The target is N-formylglutamate amidohydrolase from Alphaproteobacteria.

Target sequence: MTEHPIVLNPEGRFPGLIVVDHAGTSTPLRFGGLGLAEHWHDTHHFCDLGVAPLARALAERLDAPVILGTVSRLVIDLNRWLDDPRSILTHAEGRLIPGNLSLSDARRKTRQDQIFWPYHATITQLWTRIAARHVDPIFFALHSCTRDFDGQRRPWDGGTIWNESPRLAHALLDALGPSGDLAFGDNQPYSGRDGVYTLDRHTWGSGHRACGFEVSNDLLKTEQGQANWSARLGGALASLAGAELHL

Starting nanobody (VHH), numbered sequentially along the chain: EVQLLESGGGEVQPGGSLRLSCAASGFTFSWHQMSWYRQAPGKQREWVSTIRIAESTQYAESVKGRFTISRDNAKNTLYLQMSSLRAEDTAVYYCATPEGYRTNVRNPEYMDYWGQGTLVTVKP

In silico complex, binder last:
């Protein structure tokens, strides 16, 4: 079933978990499809472009547990509260998403019960095991975002996402500091202060290190870009994990 | 309004020491990387040192081992401890920060906010 999340390296030695809410591109027919033309599959509205191959490279490089969402964020957004109107979008950039128009409460609940909750239950099960085995585990949410949005070019090559605590996010920026000539946002272009279901649901009040990071998706279009970013983020995450990961 | 105010400059003999301060206001100081730059008479502004958000540090090769950058987030203050001063260290010293985060600290054009500077003179 393409609705189930993908779990990589569940017994990996990295003292943390990487989650990738928007990696998925599946639009299961049992939900009626979205009624979208094929070109939507190449848009940042459909998924976080380039993030799935980056996450797979990180899983291998770090020997890290990774959970990938499999269903397009347009079917249901795994990183929004269920009462958020953006949980299931009806429009993106002024264009209709026909399969999401006039959804009944029963049809919304079906997506929640079959996609949203199983994804977060999978995170809970694996994160609980990882956090029990490590003193200071890392919860890391990986995203990508568009460089050009609403007619404006964003200046950031990547950026951190955090809500409860900036501690891991700021340590990550410092660990990325020797990485060439890059510009990073801190809660930019998207802020964790505006609502980050996955980080907050799984880590709020725990005292564990948690943050998200988004890479500008233009930097992930090629295998070389994906390799560069897996080395960059992998190196930084390994250094933050401490002595257990000598790379 | 973002404000950066340098102090602690003055005249010193070769081999002497000085401590510069930069008082910051108008932003969340502890969330920003902070840099020192300097400009000698007739020369371009050049990078001296950076302390990053989680306090990792970088130094220009010309000052390594002689200068120490530090920060006190409780006092919103950046410091530069200078020792073993040489005539070529004579310059106006500036603190600066970018709006976001920059990995390339060497280019002053990436800095968005600057102090007014404090003069350090190392006598011949």
């Amino acid at each position: 079933m393409t609705e189930h999340p993908i779990v990589l390296n569940p017994e990996g030695r990295f003292p943390g978990l990487i989650v990738v809410d928007h990696a998925g591109t599946s639009t299961p027919l049992r939900f009626g499809g979205l009624g979208l033309a094929e070109h939507w599959h190449d848009t940042h509205h459909f998924c976080d472009l380039g993030v799935a191959p980056l996450a797979r490279a990180l899983a291998e490089r770090l020997d890290a547990p990774v959970i990938l969402g499999t269903v397009s964020r347009l079917v249901i957004d795994l990183n929004r509260w269920l009462d958020d109107p953006r949980s299931i979008l009806t429009h993106a950039e002024g264009r209709l998403i026909p399969g999401n128009l006039s959804l009944s409460d029963a049809r919304r609940k079906t997506r929640q019960d079959q996609i949203f909750w199983p994804y977060h239950a999978t995170i809970t099960q694996l994160w609980t095991r990882i956090a029990a085995r490590h003193v200071d585990p890392i919860f890391f949410a990986l995203h990508s975002c568009t460089r050009d949005f609403d007619g404006q070019r964003r200046p950031w090559d990547g950026g951190t996402i955090w809500n409860e605590s900036p501690r891991l996010a700021h340590a990550l920026l410092d660990a990325l500091g020797p990485s060439g000539d890059l510009a990073f946002g801190d809660n930019q272009p998207y802020s964790g202060r505006d609502g980050v279901y996955t980080l907050d649901r799984h880590t709020w009040g725990s005292g564990h290190r948690a943050c998200g990071f988004e890479v500008s998706n233009d930097l992930l279009k090629t295998e070389q870009g994906q390799a560069n970013w897996s080395a960059r983020l992998g190196g930084a995450l390994a250094s933050l994990a401490g002595a257990e990961l000598h790379l | 309004e973002v404000q950066l105010l340098e102090s602690g400059g003055g005249e010193v003999q070769p081999g002497g020491s000085l401590r510069l301060s930069c008082a910051a206001s108008g932003f969340t100081f502890s969330w920003h990387q902070m840099s020192w730059y300097r400009q000698a008479p007739g020369k371009q502004r050049e990078w001296v040192s950076t302390i990053r958000i989680a306090e990792s540090t970088q130094y220009a090769e010309s000052v390594k081992g002689r200068f120490t950058i530090s920060r006190d987030n409780a006092k919103n203050t950046l410091y530069l401890q200078m020792s073993s001063l040489r005539a070529e260290d004579t310059a106006v010293y500036y603190c600066a920060t970018p709006e976001g985060y920059r990995t390339n600290v060497r280019n002053p054009e990436y800095m968005d906010y600057w102090g007014q500077g404090t003069l350090v003179t190392v006598k011949p």

All structures and binding outcomes described here are computed predictions, not laboratory measurements.

## Round 1: positions 53, 55 and 100

I53L + E55G + G100L gives a large predicted gain over the starting nanobody and becomes the working design. In CDR3, Gly100 only grazes the target, whereas Leu100 rests against target Pro155, Trp156 and Ala183. In CDR2, Leu53 keeps the contact with target His170, positions 53 and 55 keep their backbone hydrogen bonds to target Asp174, and binder Ser56 gains packing against that aspartate. Added nonpolar contact and the removal of a negative charge near Asp174 could both help, but the edits are not tested separately.

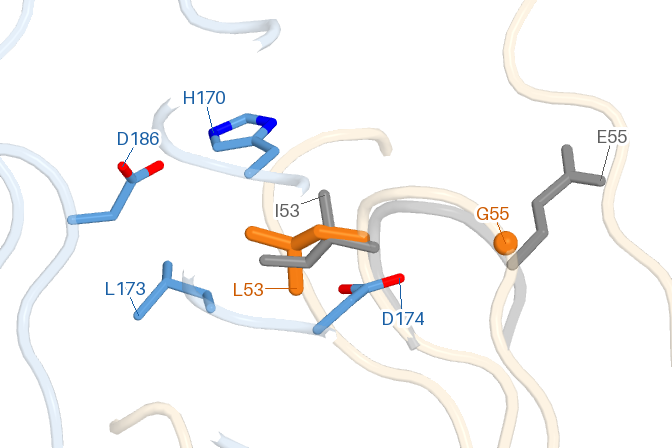
I53L and E55G near target His170, Asp174 and Asp186, with old side chains in gray, new ones in orange and target residues in blue. Dashes in these pictures mark polar contacts in a single prediction; some don't hold up in repeat predictions, and the text doesn't count them.

## Round 2: position 101

Y101W causes a large predicted loss. Binder Tyr101 lies against target Leu173, Gly177 and Phe184, between a helix and a strand, with its hydroxyl bonded to the Leu173 backbone. Tryptophan keeps that packing and the backbone pairing with Phe184, and also reaches target Asp174, but loses the bond to Leu173. Either the missing bond or a poor fit of the larger ring could be responsible. Tyr101 stays.

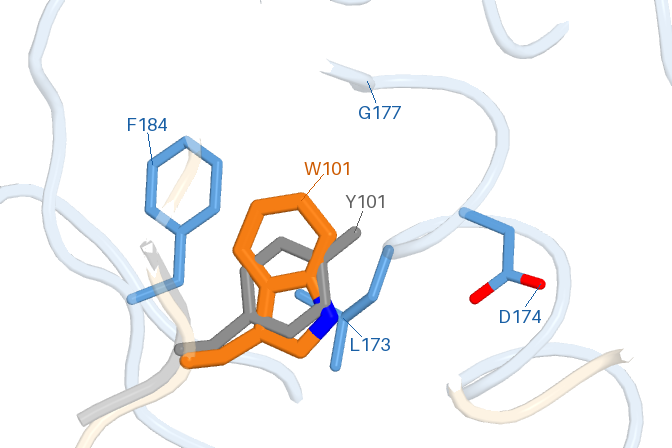
Y101W among target Leu173, Asp174, Gly177 and Phe184.

## Round 3: positions 52 and 55

R52Y + G55Y brings a predicted loss and is dropped. Binder Arg52 lies along target Asp174 and Gly177 and hydrogen-bonds to the Gly177 backbone, while Tyr52 retains only the Asp174 contact. Binder Tyr55 makes the same backbone bond as glycine and adds nothing through its ring. Losing arginine's bond and its positive charge beside an aspartate is a plausible cause, though position 55 may share the cost.

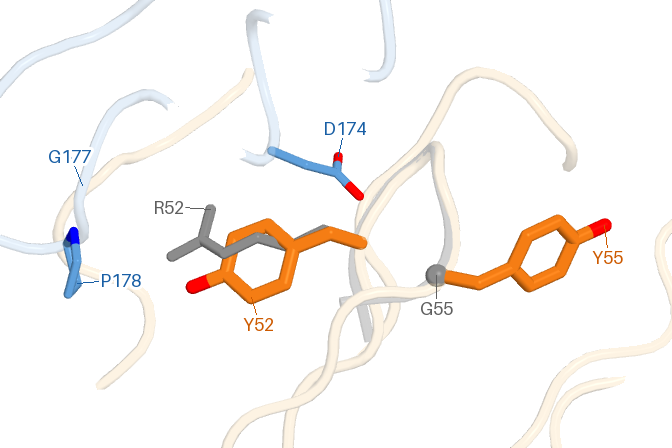
R52Y and G55Y beside target Asp174, Gly177 and Pro178.

## Round 4: position 103

With T103W, the predicted loss is large. Binder Thr103 nestles against target Gly177, Leu182 and Phe184. Its hydroxyl bonds to the backbone of target Ser179, Gly180 and Leu182, and its own backbone pairs with Leu182. The tryptophan variant cannot be placed reliably on the target. A loop that closes around a small polar group probably has no room for an indole, and Thr103 is retained.

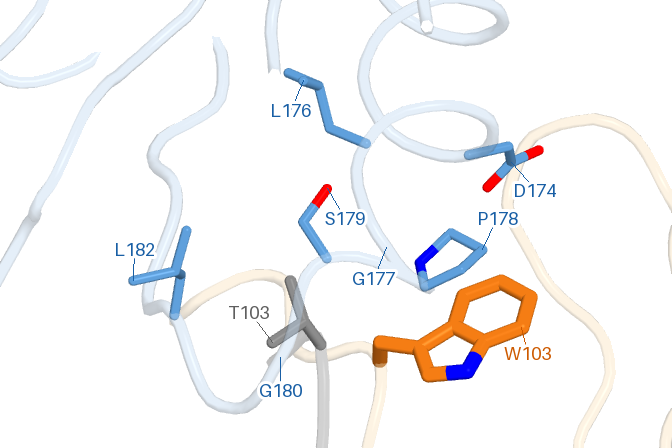
T103W at the target segment from Leu176 to Gly180, with Leu182 alongside.

## Round 5: position 100

L100I yields a predicted gain and enters the working design. Isoleucine keeps leucine's packing against target Pro155 and Ala183 but no longer contacts Trp156. The contacts alone do not explain the improvement. Isoleucine branches closer to the backbone, which may favor an extended conformation next to binder Tyr101, where CDR3 pairs with the target strand.

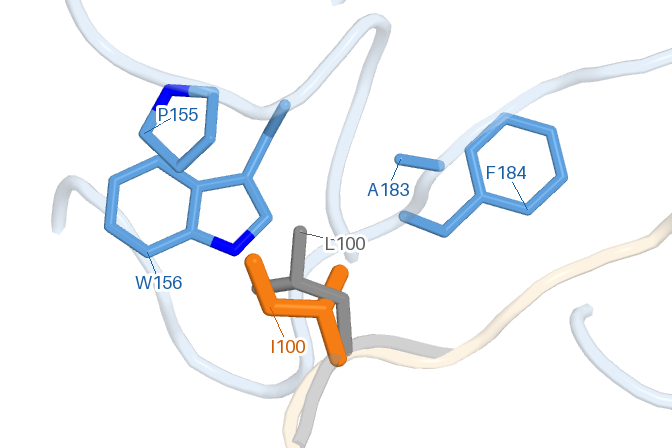
L100I next to target Pro155, Trp156, Ala183 and Phe184.

## Round 6: positions 103 and 110

T103Y + Y110R produces a large predicted loss, and neither edit is kept. No dependable model of the complex emerges. Tyrosine puts another bulky ring where binder Thr103 fits into the target loop, while arginine replaces binder Tyr110, which touches and hydrogen-bonds to target Asp181. Arginine might seem suited to an aspartate, but its effect cannot be separated from the likely crowding at position 103.

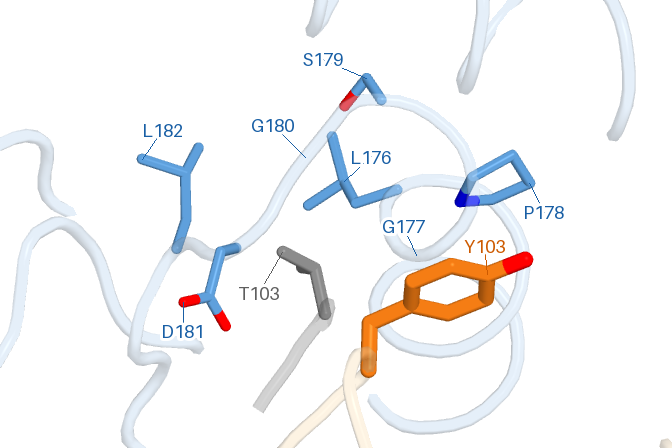
T103Y with the target residues from Leu176 to Leu182.

## Round 7: position 101

Y101F leaves predicted binding about unchanged, and the working design keeps tyrosine. Phenylalanine preserves the packing against target Leu173, Gly177 and Phe184, as well as the backbone pairing. The hydroxyl bond to Leu173 disappears, as does the bond from binder Arg52 to target Gly177, so neither looks essential. This suggests that tryptophan's problem in round 2 is size or shape, and that the lost Arg52 bond alone does not explain round 3.

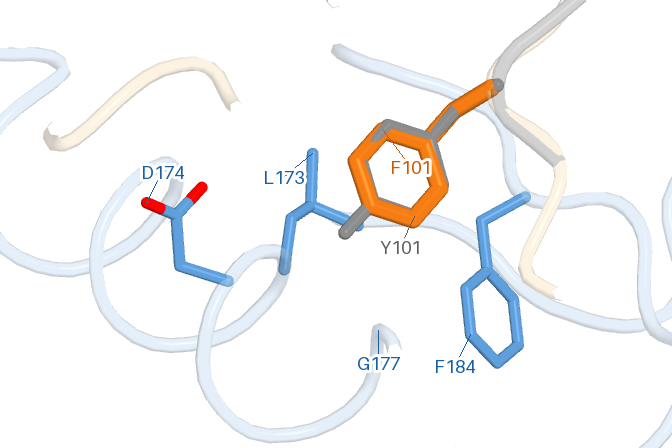
Y101F against target Leu173, Asp174, Gly177 and Phe184.

## Round 8: positions 54, 100 and 101

A54R + I100M + Y101F results in a large predicted loss and is set aside. Binder Arg54 keeps alanine's contacts with target His170, Ala171 and Asp174 and extends to target Arg167. Binder Met100 adds contact with target Trp156, Phe101 again lacks the hydroxyl bond, and binder Ser56 loses its packing against Asp174. Since Y101F is neutral alone, suspicion falls on the other edits or the combination. Two neighboring arginines may repel, and flexible methionine may support the loop less well than isoleucine.

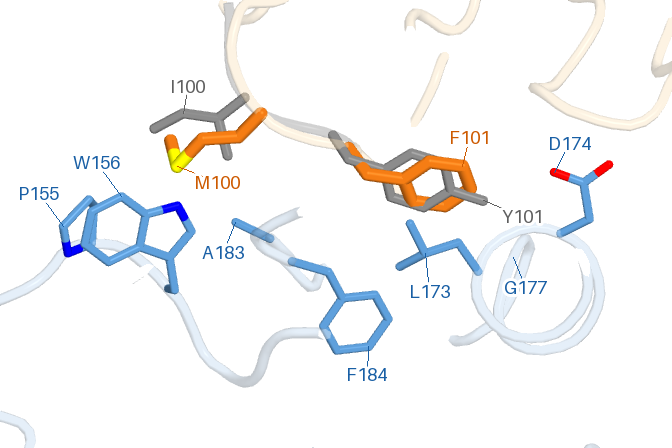
Y101F and I100M near target Pro155, Trp156, Leu173 and Phe184.

## Round 9: positions 30 and 101

S30G + Y101F makes no appreciable predicted difference and is not adopted. Position 30, in CDR1, only brushes target His170 as either serine or glycine. Binder Phe101 behaves as in round 7, with packing intact and the same hydrogen bonds lost. The side chain of binder Ser30 therefore appears to contribute little.

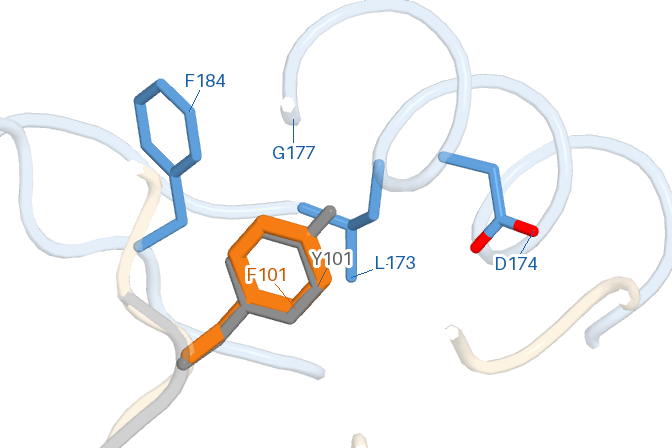
Y101F with target Leu173, Asp174, Gly177 and Phe184 around it.

## Round 10: positions 54, 99 and 103

A54G + E99R + T103S leads to a large predicted loss and is discarded. The variant has no trustworthy bound arrangement. Glycine removes the methyl group of binder Ala54 at the target helix, and E99R reverses a charge at a CDR3 position with no stable target contact. Serine keeps the hydroxyl of binder Thr103 but lacks the methyl that may pack and orient it. Any of these changes could contribute.

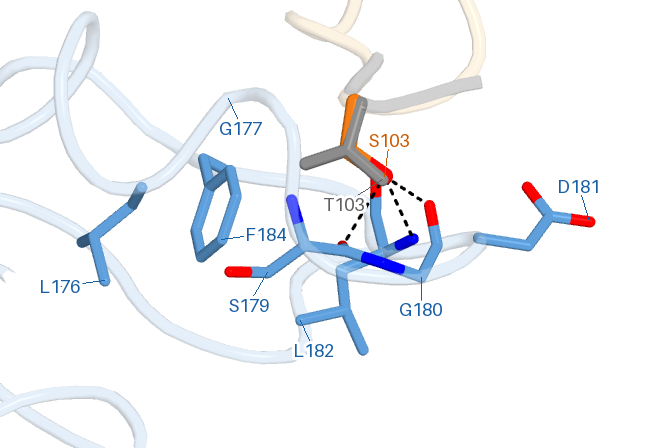
T103S near target Gly177, Ser179, Gly180, Leu182 and Phe184.

## Round 11: positions 53, 101 and 103

For L53Q + Y101V + T103L, the result is a large predicted loss, leaving the working design as it is. The binder's position on the target becomes uncertain. Glutamine makes the side chain facing target His170 polar, valine removes the ring lying against target Leu173 and Phe184, and leucine has no hydroxyl for the target loop. Several anchors are probably disturbed at once.

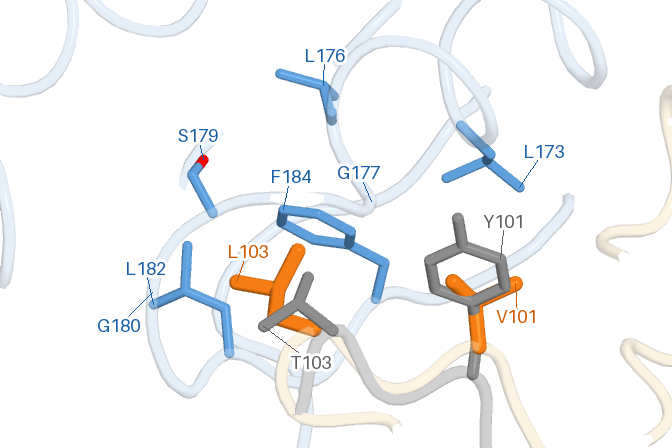
T103L and Y101V, overlaid on the earlier design's pose, near target Leu173, Gly177, Leu182 and Phe184.

## Round 12: positions 52, 53 and 101

R52K + L53F + Y101K shows a large predicted loss and is not carried forward. The modelled complex is too uncertain to read new contacts from. Binder Lys52 keeps the charge but loses arginine's flat guanidinium group, and Phe53 adds bulk at the position facing target His170. Binder Lys101 brings a charge to a largely nonpolar site, which seems unfavorable, although its share of the loss is unknown.

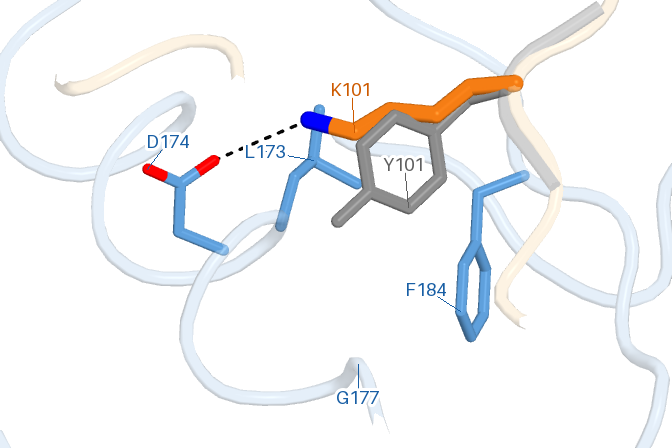
Y101K beside target Leu173, Asp174, Gly177 and Phe184.

## Round 13: positions 56, 100 and 110

S56T + I100L + Y110F incurs a large predicted loss and is dropped. Binder Thr56 reproduces serine's interactions with target Asp174. Binder Leu100 regains contact with target Trp156 but reverses the favorable edit of round 5, which probably explains part of the loss. Binder Phe110 still touches target Asp181 but cannot hydrogen-bond to it. That hydroxyl may matter more than the one on Tyr101, though no single edit tests this.

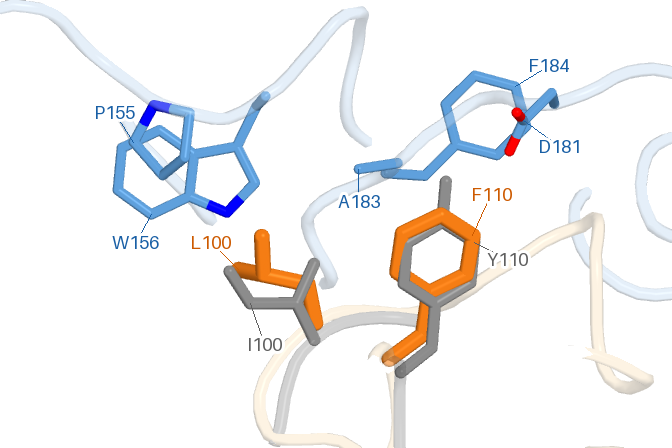
I100L and Y110F with target Pro155, Trp156, Asp181 and Ala183.

## Round 14: positions 31 and 111

W31S + M111Y delivers a predicted gain, and both edits join the working design. In CDR1, Trp31 leans on target Trp162 and His170. Ser31 trades that packing for a hydrogen bond to target Asp186, which binder Leu53 now contacts too. Binder position 111 has no persistent target contact as either residue. A small polar side chain may suit the area around Asp186 better, but an indirect effect of Tyr111 on CDR3 is also possible.

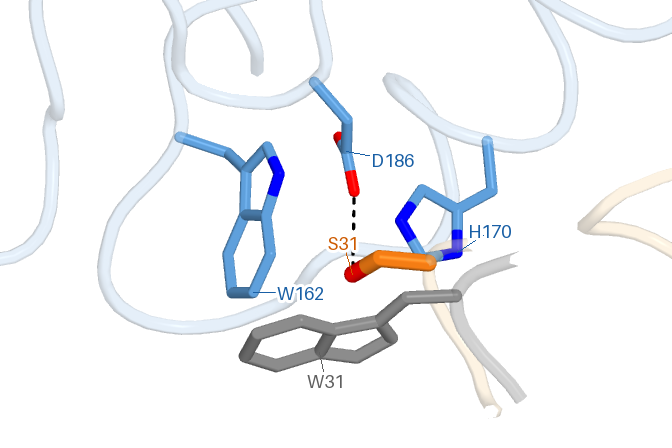
W31S near target Trp162, His170 and Asp186.

## Round 15: positions 52, 101 and 110

R52Y + Y101N + Y110H comes out as a large predicted loss and is not kept. Binder Tyr52 touches target Asp174 and Gly177 without arginine's hydrogen bond. Binder Asn101 retains only the backbone pairing with target Phe184, and His110 scarcely reaches target Asp181. Binder Ser31 gains packing against target Asp186, but this evidently does not compensate. Backbone pairing seems insufficient once the surrounding side chains lose their hold.

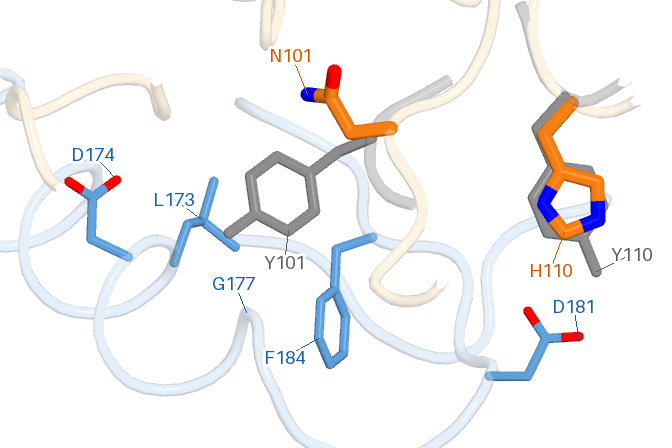
Y101N and Y110H with target Leu173, Gly177, Asp181 and Phe184.

## Round 16: position 30

S30Y is predicted to be essentially neutral, so Ser30 remains. Tyrosine packs against target His170, which serine only skims, yet the added contact brings no clear benefit. Together with the glycine in round 9, this points to a tolerant position at the edge of the interface.

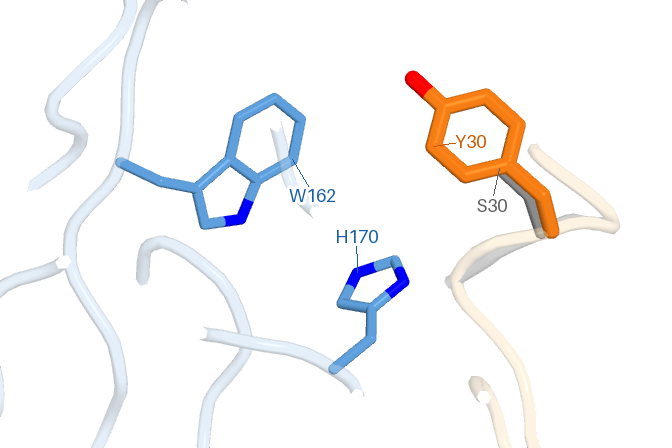
S30Y beside target Trp162 and His170.

## Round 17: positions 53 and 55

L53W + G55Y gives a large predicted loss and is discarded. Binder Trp53 keeps contact with target His170 but exchanges Asp186 for Leu173, and both edited positions retain their backbone bonds to target Asp174. Elsewhere, binder Arg52 and Tyr101 lose their side-chain bonds to the target backbone, and binder Ile100 loses contact with target Ala183. These scattered losses suggest that extra bulk in CDR2 shifts the fit of CDR3 as well.

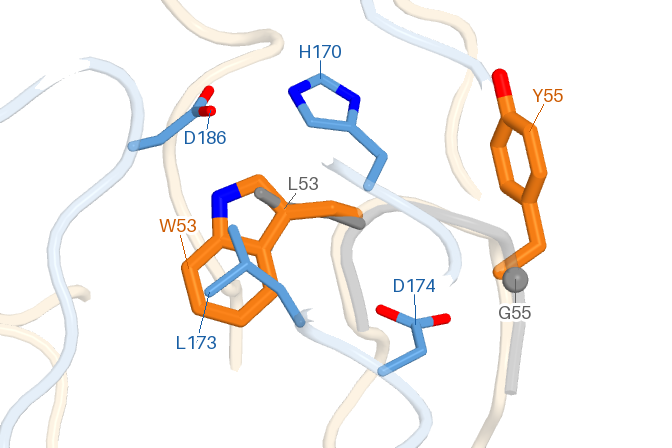
L53W and G55Y near target His170, Leu173, Asp174 and Asp186.

## The resulting design

The best design is that of round 14. It carries W31S + I53L + E55G + G100I + M111Y, shows a large predicted gain over the start and has a confidently modelled interface.

Final sequence: EVQLLESGGGEVQPGGSLRLSCAASGFTFSSHQMSWYRQAPGKQREWVSTIRLAGSTQYAESVKGRFTISRDNAKNTLYLQMSSLRAEDTAVYYCATPEIYRTNVRNPEYYDYWGQGTLVTVKP

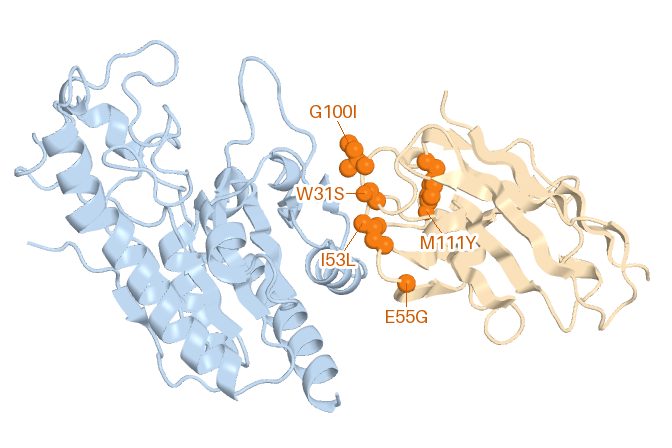
The whole final complex, with the target in pale blue, the binder in pale orange and side chains that differ from the start as orange spheres.

## What the target wants from a binder

The predictions favor a CDR3 that pairs its backbone with the target strand at Leu182 and Phe184 and supplies closely fitting side chains. Binder position 100 does best with a branched nonpolar residue against target Pro155 and Ala183, with isoleucine ahead of leucine. Position 101 suits a single aromatic ring, either tyrosine or phenylalanine. Threonine is favored at 103, where its hydroxyl meets the target loop's backbone, and every variant replacing it loses a reliable placement. Tyrosine at 110 appears to suit target Asp181, though that evidence comes only from combined edits.

In CDR2, the favored arrangement surrounds target Asp174 with backbone hydrogen bonds from binder positions 53 to 56. It uses arginine at 52, leucine at 53 and the small residues Ala54, Gly55 and Ser56. In CDR1, serine at 31 reaches target Asp186 and is favored together with Tyr111, while position 30 tolerates both small and large side chains.

The predictions argue against tryptophan at binder positions 101 and 103. Less directly, they disfavor nonaromatic residues at 101, aromatic bulk in CDR2 and a positive charge near target Arg167. Extra contact alone does not ensure a predicted gain on this surface, where side-chain size and shape appear to matter more.